# Editing a minibinder against ribosomal protein bL25

The target is large ribosomal subunit protein bL25 from Aliivibrio salmonicida, and the binder is a helical minibinder of 86 residues.

Target sequence: MKFEAVVRTEQGKGASRRLRHAGKFPAIVYGGTEAPVSIELIHFDVINQMDKPEFYEAIELVIDGATVKVKPQDVQRHAFKPKVEHMDFIRI

Starting binder: GMPSQEDIDKDIEIASKIVEMAKKDEGDEEEYYSLKEQLIEMALKNPEVGKEAIKRYEARGVSKRSLGLFKFIVIDVRERAEKLLQ

Co-folded model of the target and the binder:
Amino acid sequence: MKFEAVVRTEQGKGASRRLRHAGKFPAIVYGGTEAPVSIELIHFDVINQMDKPEFYEAIELVIDGATVKVKPQDVQRHAFKPKVEHMDFIRI
Amino acid sequence: GMPSQEDIDKDIEIASKIVEMAKKDEGDEEEYYSLKEQLIEMALKNPEVGKEAIKRYEARGVSKRSLGLFKFIVIDVRERAEKLLQ
Repeated sequence: MKFEAVVRTEQGKGASRRLRHAGKFPAIVYGGTEAPVSIELIHFDVINQMDKPEFYEAIELVIDGATVKVKPQDVQRHAFKPKVEHMDFIRI
Repeated sequence: GMPSQEDIDKDIEIASKIVEMAKKDEGDEEEYYSLKEQLIEMALKNPEVGKEAIKRYEARGVSKRSLGLFKFIVIDVRERAEKLLQ
């Protein structure tokens, strides 16, 4: 499974809140030999795949046209609403 | 075992209320918690109920947005129920 991702240029609590209001959520990609990169993902695209076991094994992120293989490491969820707040991905 | 049709229909009823609240950006913590707690109790009785509810809900031809929220609710409930059984 493959998701389009956009590199974030704004950081911080206010930027993250605005992103989530736009139907997106922040994530970070780390590990391997490259520096960590902050991205945003479309919430709808991701939650439609999260019931599948394959999601937790390996996924592909297309970041600025480049495909990166990653594994979800952590999922931060809203306390009570059905929303993803943040995700960590490790490069594989 | 396979959950009864009644249990599947009840799960869908409760989870779809959460879906509709989320789509409208309505409801407070207590409303969501009350509904989710009912779903958790159903998952504790039969862990297959959520998976079967997804199949039935999808077969109703609901929107992709509604289906995605429904699926997310089911996995959240399942994880919470699993933690309680530890």

The site on the target has a helical side, including F44, D45, I47, N48 and M50, followed by D51. Its other side runs from R77, on a strand, into a loop carrying F80, K81, P82, K83 and V84. The binder's helix 4 spans both sides, while helices 1 and 2 meet the loop.

All structures and binding outcomes here come from prediction rather than measurement. Each round edits the best design so far, called the template, and is compared with it.

## Round 1: Y to P at position 32, R to W at position 65

Changing Y to P at position 32 and R to W at position 65 gives a far poorer predicted binder, with no reliable pose. In the template, Y32 rests against target F80, K81 and P82, and R65 against target F44. Proline may disrupt helix 2, but the two effects cannot be separated.

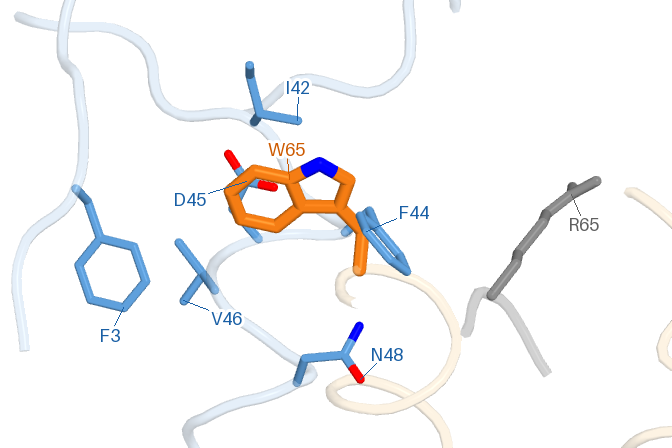
R to W at position 65, overlaid on the template's pose near target F44, D45 and N48, with the old side chain gray, the new one orange and target residues blue. The close-ups each come from a single predicted structure, whose polar contacts are dashed; the description keeps to bonds found in a majority of the models.

## Round 2: K to N at position 71

K to N at position 71 is strongly disfavored by the calculation. This helix 4 lysine forms a salt bridge with target D51 and a hydrogen bond to the backbone of target N48. The variant cannot be placed confidently, perhaps because short, neutral asparagine cannot do both jobs.

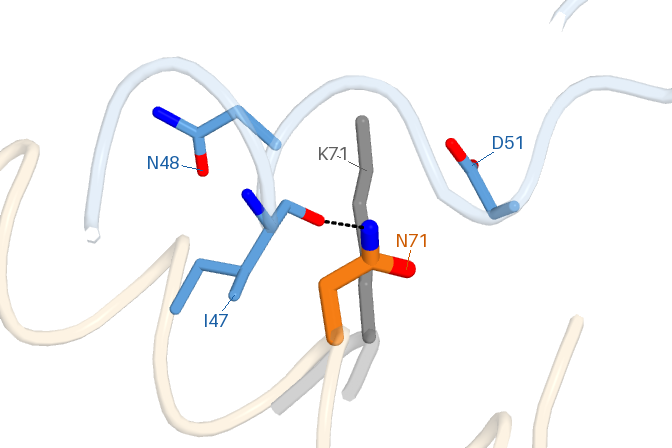
K to N at position 71, beside target I47, N48 and D51.

## Round 3: G to S at position 27, Y to F at position 32

With G to S at position 27 and Y to F at position 32, the design is much less likely to bind, by the model. Binder G27 sits in a loop without lasting target contact, while Y32, facing the target's loop, loses only its hydroxyl. The new pose is uncertain, leaving the cause open.

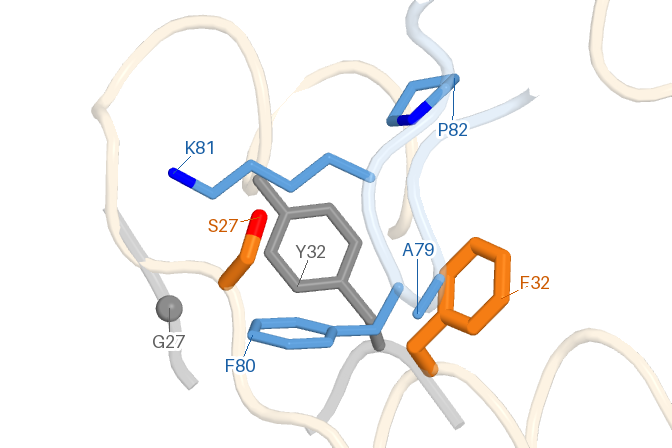
G to S at position 27 and Y to F at position 32, with target F80, K81 and P82.

## Round 4: G to L at position 68

G to L at position 68 makes a far poorer predicted binder. The glycine, on helix 4, just grazes target I47 and N48. No dependable pose emerges with leucine, which suggests there is little room for a side chain.

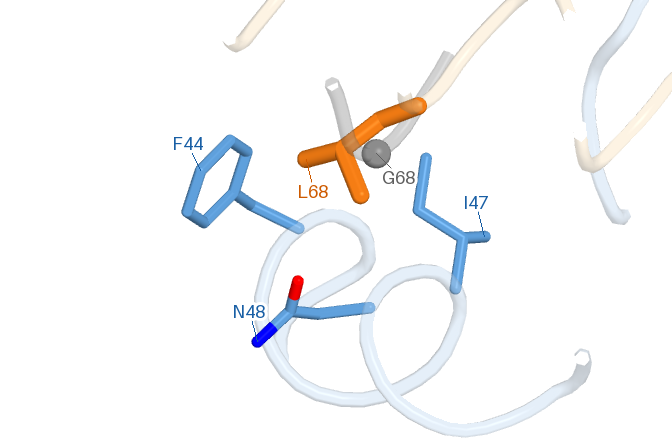
G to L at position 68, facing target F44, I47 and N48.

## Round 5: I to W at position 73, E to Q at position 79

The calculation heavily disfavors I to W at position 73 combined with E to Q at position 79. On the template's helix 4, I73 touches target P82 and E79 forms a salt bridge with target R77. Added bulk or lost charge could be responsible, but the variant's pose is too uncertain to tell.

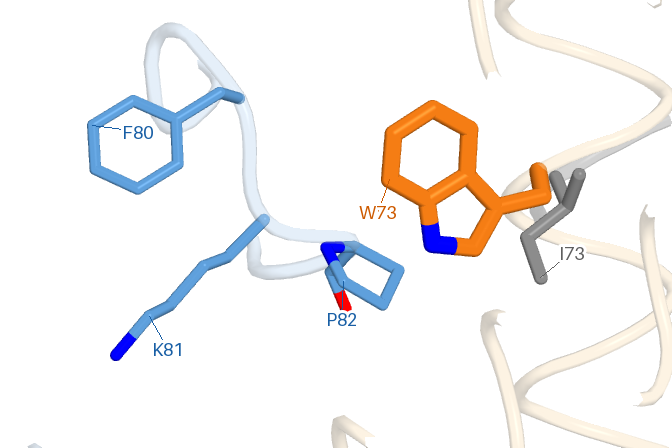
I to W at position 73, near target F80, K81 and P82.

## Round 6: Y to N at position 33

Y to N at position 33 yields a far better predicted binder and becomes the template. The tyrosine, on helix 2, has no consistent target contact, and asparagine only brushes target F80. Elsewhere, the backbone of binder G68 gains a hydrogen bond to target N48. Removing the ring may let the binder settle differently, though the local contacts explain little.

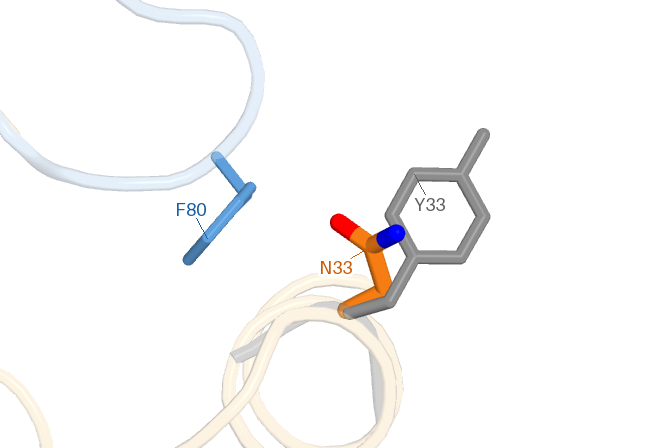
Y to N at position 33, with target F80.

## Round 7: G to E at position 68

After G to E at position 68, binding is much less likely, by the model. The template's G68 hydrogen bonds to target N48 through its backbone, whereas the variant has no trustworthy placement. Glutamate fares like leucine, pointing to size more than charge.

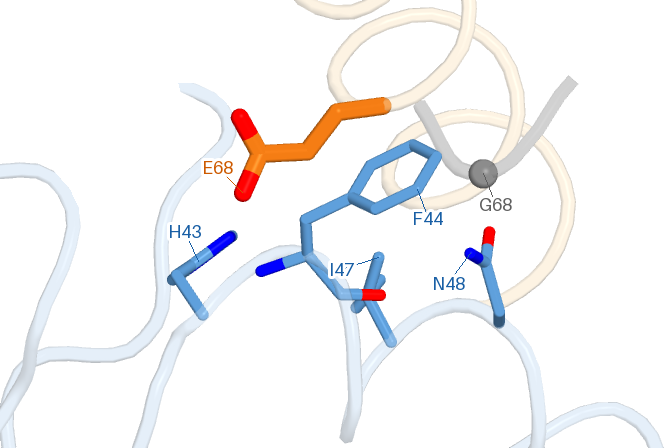
G to E at position 68, among target H43, F44, I47 and N48.

## Round 8: L to M at position 69

L to M at position 69 leaves predicted binding about the same, so the template stays. The helix 4 leucine nestles against target I47 and P82, while methionine only skims them, and binder Y32 loses its contact with target P82. This packing apparently has some slack.

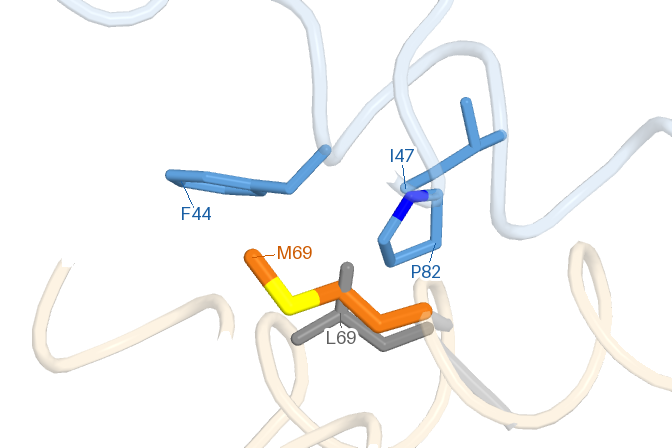
L to M at position 69, near target F44, I47 and P82.

## Round 9: D to W at position 28, R to W at position 65

Together, D to W at position 28 and R to W at position 65 are strongly disfavored by the calculation. Binder loop position 28 loses its faint touch on target F80, while W65 still meets target F44. The backbones of binder K64 and G68 lose their hydrogen bonds to target N48, a plausible cause that cannot be pinned on either edit.

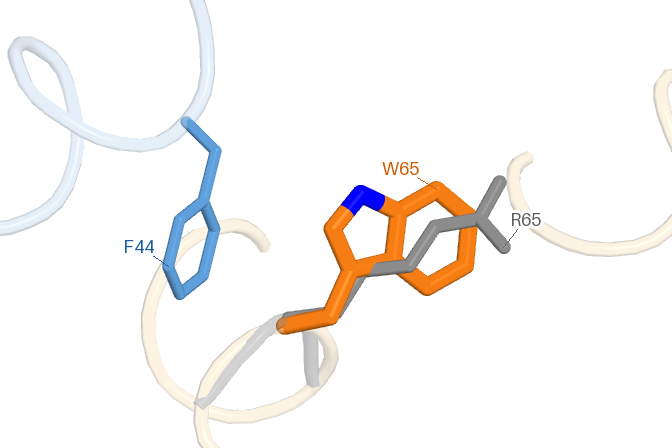
R to W at position 65, beside target F44.

## Round 10: D to N at position 25, R to A at position 65

D to N at position 25 with R to A at position 65 is about as likely to bind as the template, by the model, and is not kept. At binder loop position 25, a salt bridge to target K81 becomes a hydrogen bond, and A65 still contacts target F44. Neither original charge appears essential.

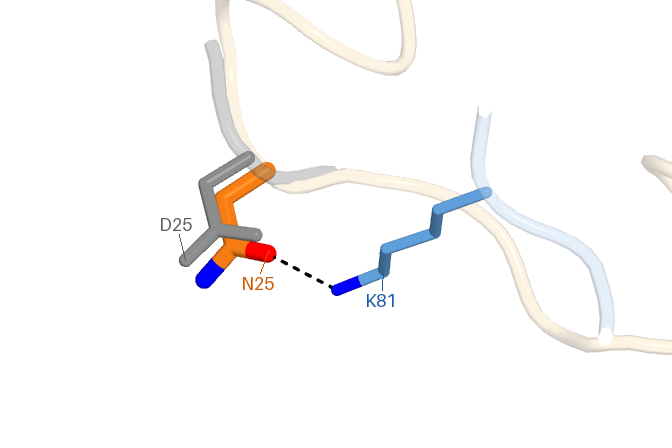
D to N at position 25, beside target K81.

## Round 11: F to L at position 72

F to L at position 72 is favored by the calculation and carried forward. From helix 4, phenylalanine reaches target I47, M50, R77, P82, K83 and V84, and leucine keeps all but I47 and R77. Binder L69 also loses target I47, and binder D76 its salt bridge to target R77. Leucine may fit more comfortably, but these losses do not explain the gain.

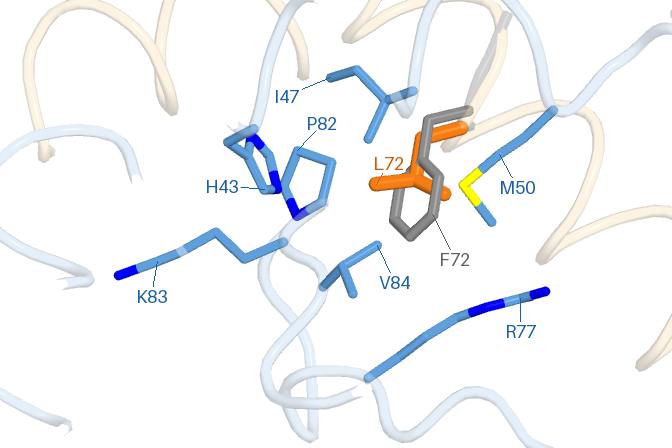
F to L at position 72, among target I47, M50, R77, P82, K83 and V84.

## Round 12: R to E at position 65, L to M at position 69

Pairing R to E at position 65 with L to M at position 69 gives a better predicted binder, and both edits join the template. E65 only grazes target F44, and M69 keeps target P82 but leaves F44. Meanwhile, binder K64 picks up target F44 and binder L72 gains target I47. Methionine alone changed little on an earlier template, so the benefit may come from glutamate or from the combination.

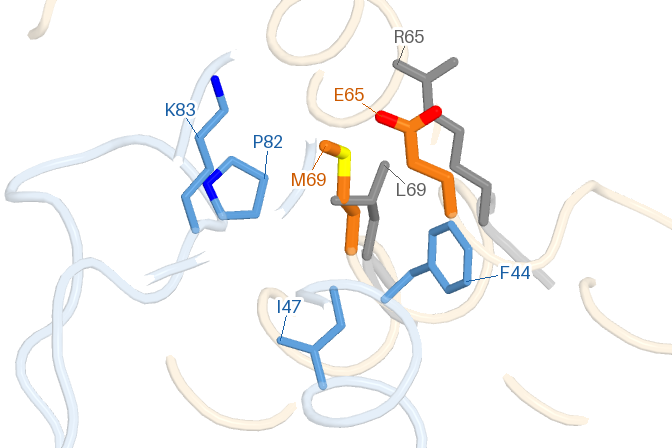
R to E at position 65 and L to M at position 69, with target F44, I47, P82 and K83.

## Round 13: D to V at position 28, K to H at position 71

By the model, D to V at position 28 plus K to H at position 71 makes binding far less likely. Valine brushes target F80 as aspartate did. Histidine hydrogen bonds to target D51 but lacks lysine's salt bridge and its bond to the target's N48 backbone, making it the likelier cause.

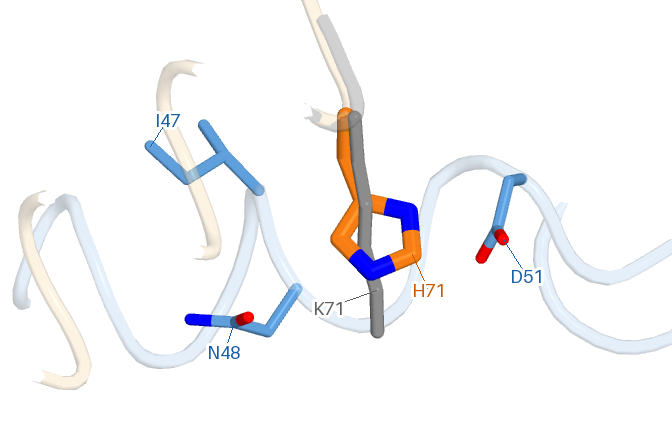
K to H at position 71, near target I47, N48 and D51.

## Round 14: L to M at position 72

L to M at position 72 is neither favored nor disfavored by the calculation, so leucine stays. Methionine trades target M50 for R77 while keeping I47, P82, K83 and V84. The pocket seems to accept either aliphatic side chain.

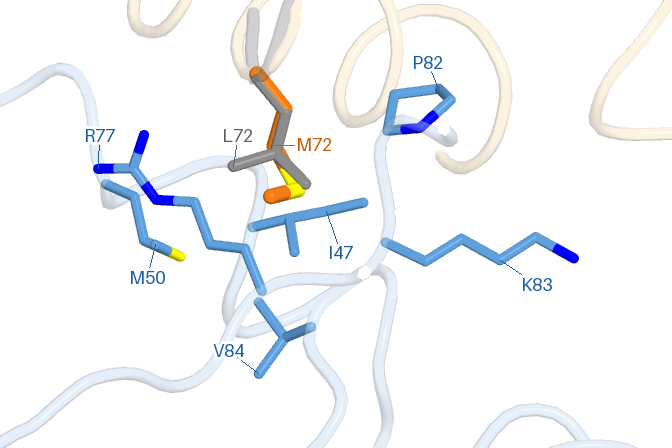
L to M at position 72, among target I47, M50, R77, P82, K83 and V84.

## Round 15: G to W at position 68

G to W at position 68 produces a much poorer predicted binder. Tryptophan lies against target H43, F44 and I47, but binder positions 64 and 68 lose their backbone hydrogen bonds to target N48, and binder K64 loses its salt bridge to target D45. The ring probably props helix 4 away from the surface.

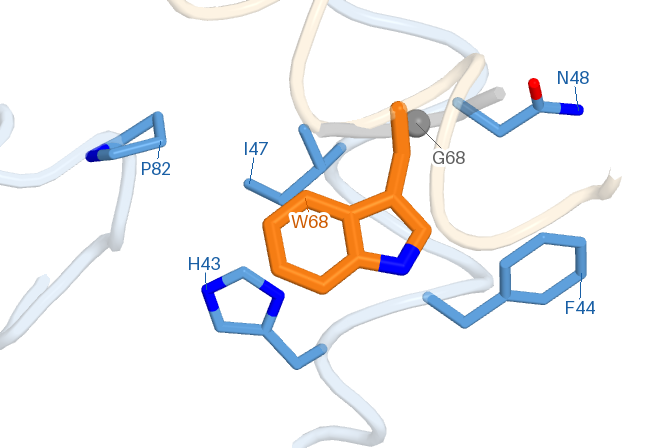
G to W at position 68, with target H43, F44, I47 and N48.

## Round 16: K to Q at position 71

The calculation strongly disfavors K to Q at position 71. Like histidine, glutamine hydrogen bonds to target D51 but gives up the salt bridge and the bond to the target's N48 backbone. Taken with asparagine, these results suggest that lysine's charge and reach both matter.

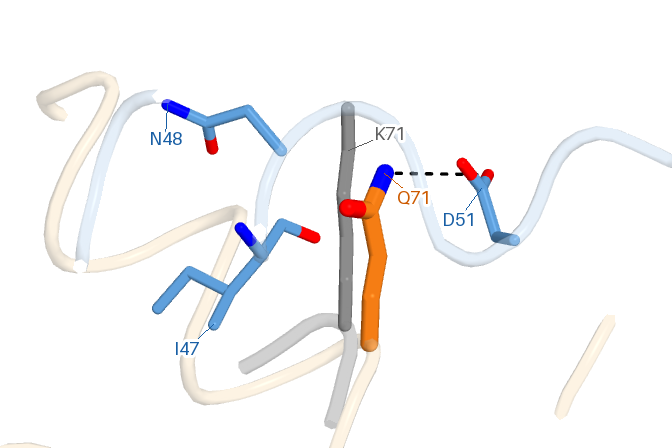
K to Q at position 71, beside target I47, N48 and D51.

## Round 17: Q to D at position 5

Q to D at position 5 gives a comparable predicted binder and is not kept. Neither side chain at this helix 1 position makes lasting contact with the target.

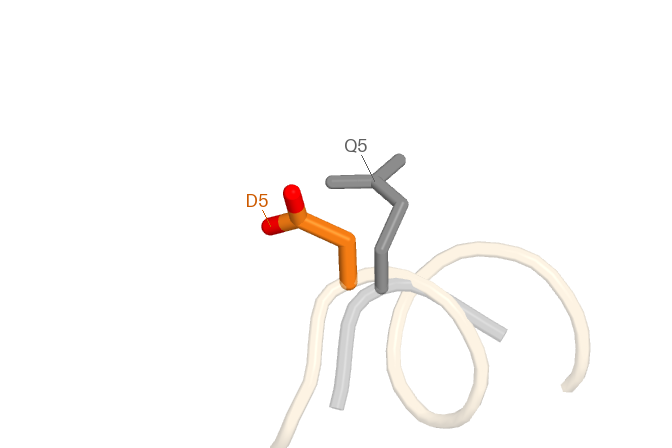
Q to D at position 5, with no target residue close enough to draw.

## Round 18: E to L at position 52

With E to L at position 52, binding is about as likely as before, by the model, and the template stands. This helix 3 position does not steadily engage the target as either glutamate or leucine.

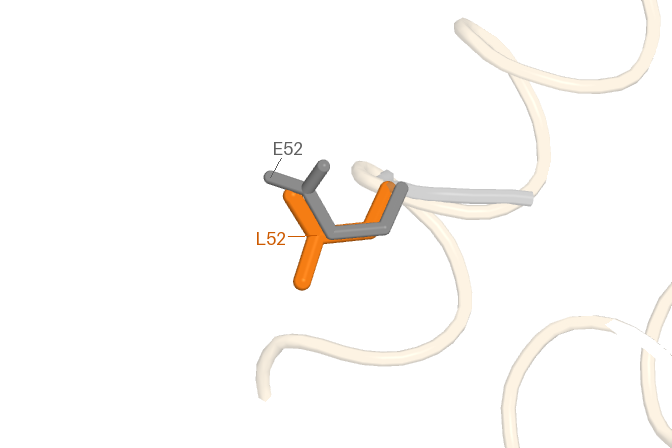
E to L at position 52, with no target residue within drawing range.

## The resulting design

The best design is the template from round 12, a far better predicted binder than the start, with a confidently modelled interface. It carries Y to N at position 33, R to E at position 65, L to M at position 69 and F to L at position 72.

Final binder: GMPSQEDIDKDIEIASKIVEMAKKDEGDEEEYNSLKEQLIEMALKNPEVGKEAIKRYEARGVSKESLGMFKLIVIDVRERAEKLLQ

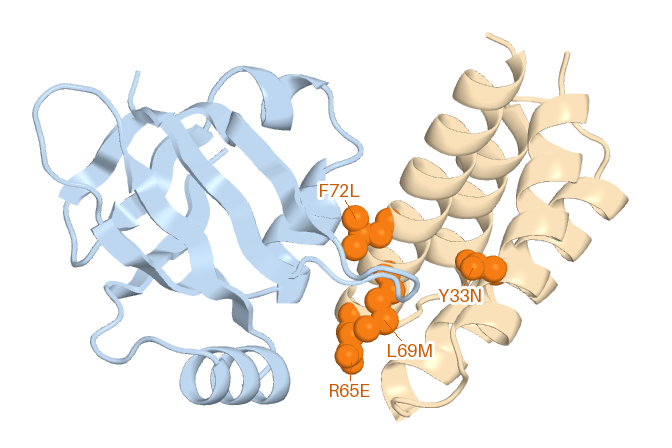
The final complex, with the target pale blue, the binder pale orange and the side chains that differ from the start as orange spheres.

## What bL25 wants from a binder

The predictions favor a helix 4 that lies close to target N48. That means glycine at binder position 68, whose backbone bonds to N48 along with that of binder K64, and lysine at position 71 to reach target D51 and the N48 backbone. At position 72 they favor leucine over phenylalanine, with methionine about as good as leucine. On helix 2, they much prefer asparagine to tyrosine at position 33.

Around this core, binder I18, A22, M69 and I73 give target P82 a hydrophobic surround, binder Y32 covers target F80 and K81, and binder E79 pairs with target R77. Of these positions only 69 is edited alone, and it takes leucine or methionine. Position 65 does not appear to need arginine.

The predictions argue most clearly against bulk at position 68 and against replacing lysine 71 with a neutral polar residue. Replacing binder Y32 or putting tryptophan at position 65 also calls for caution, though that evidence comes only from paired edits.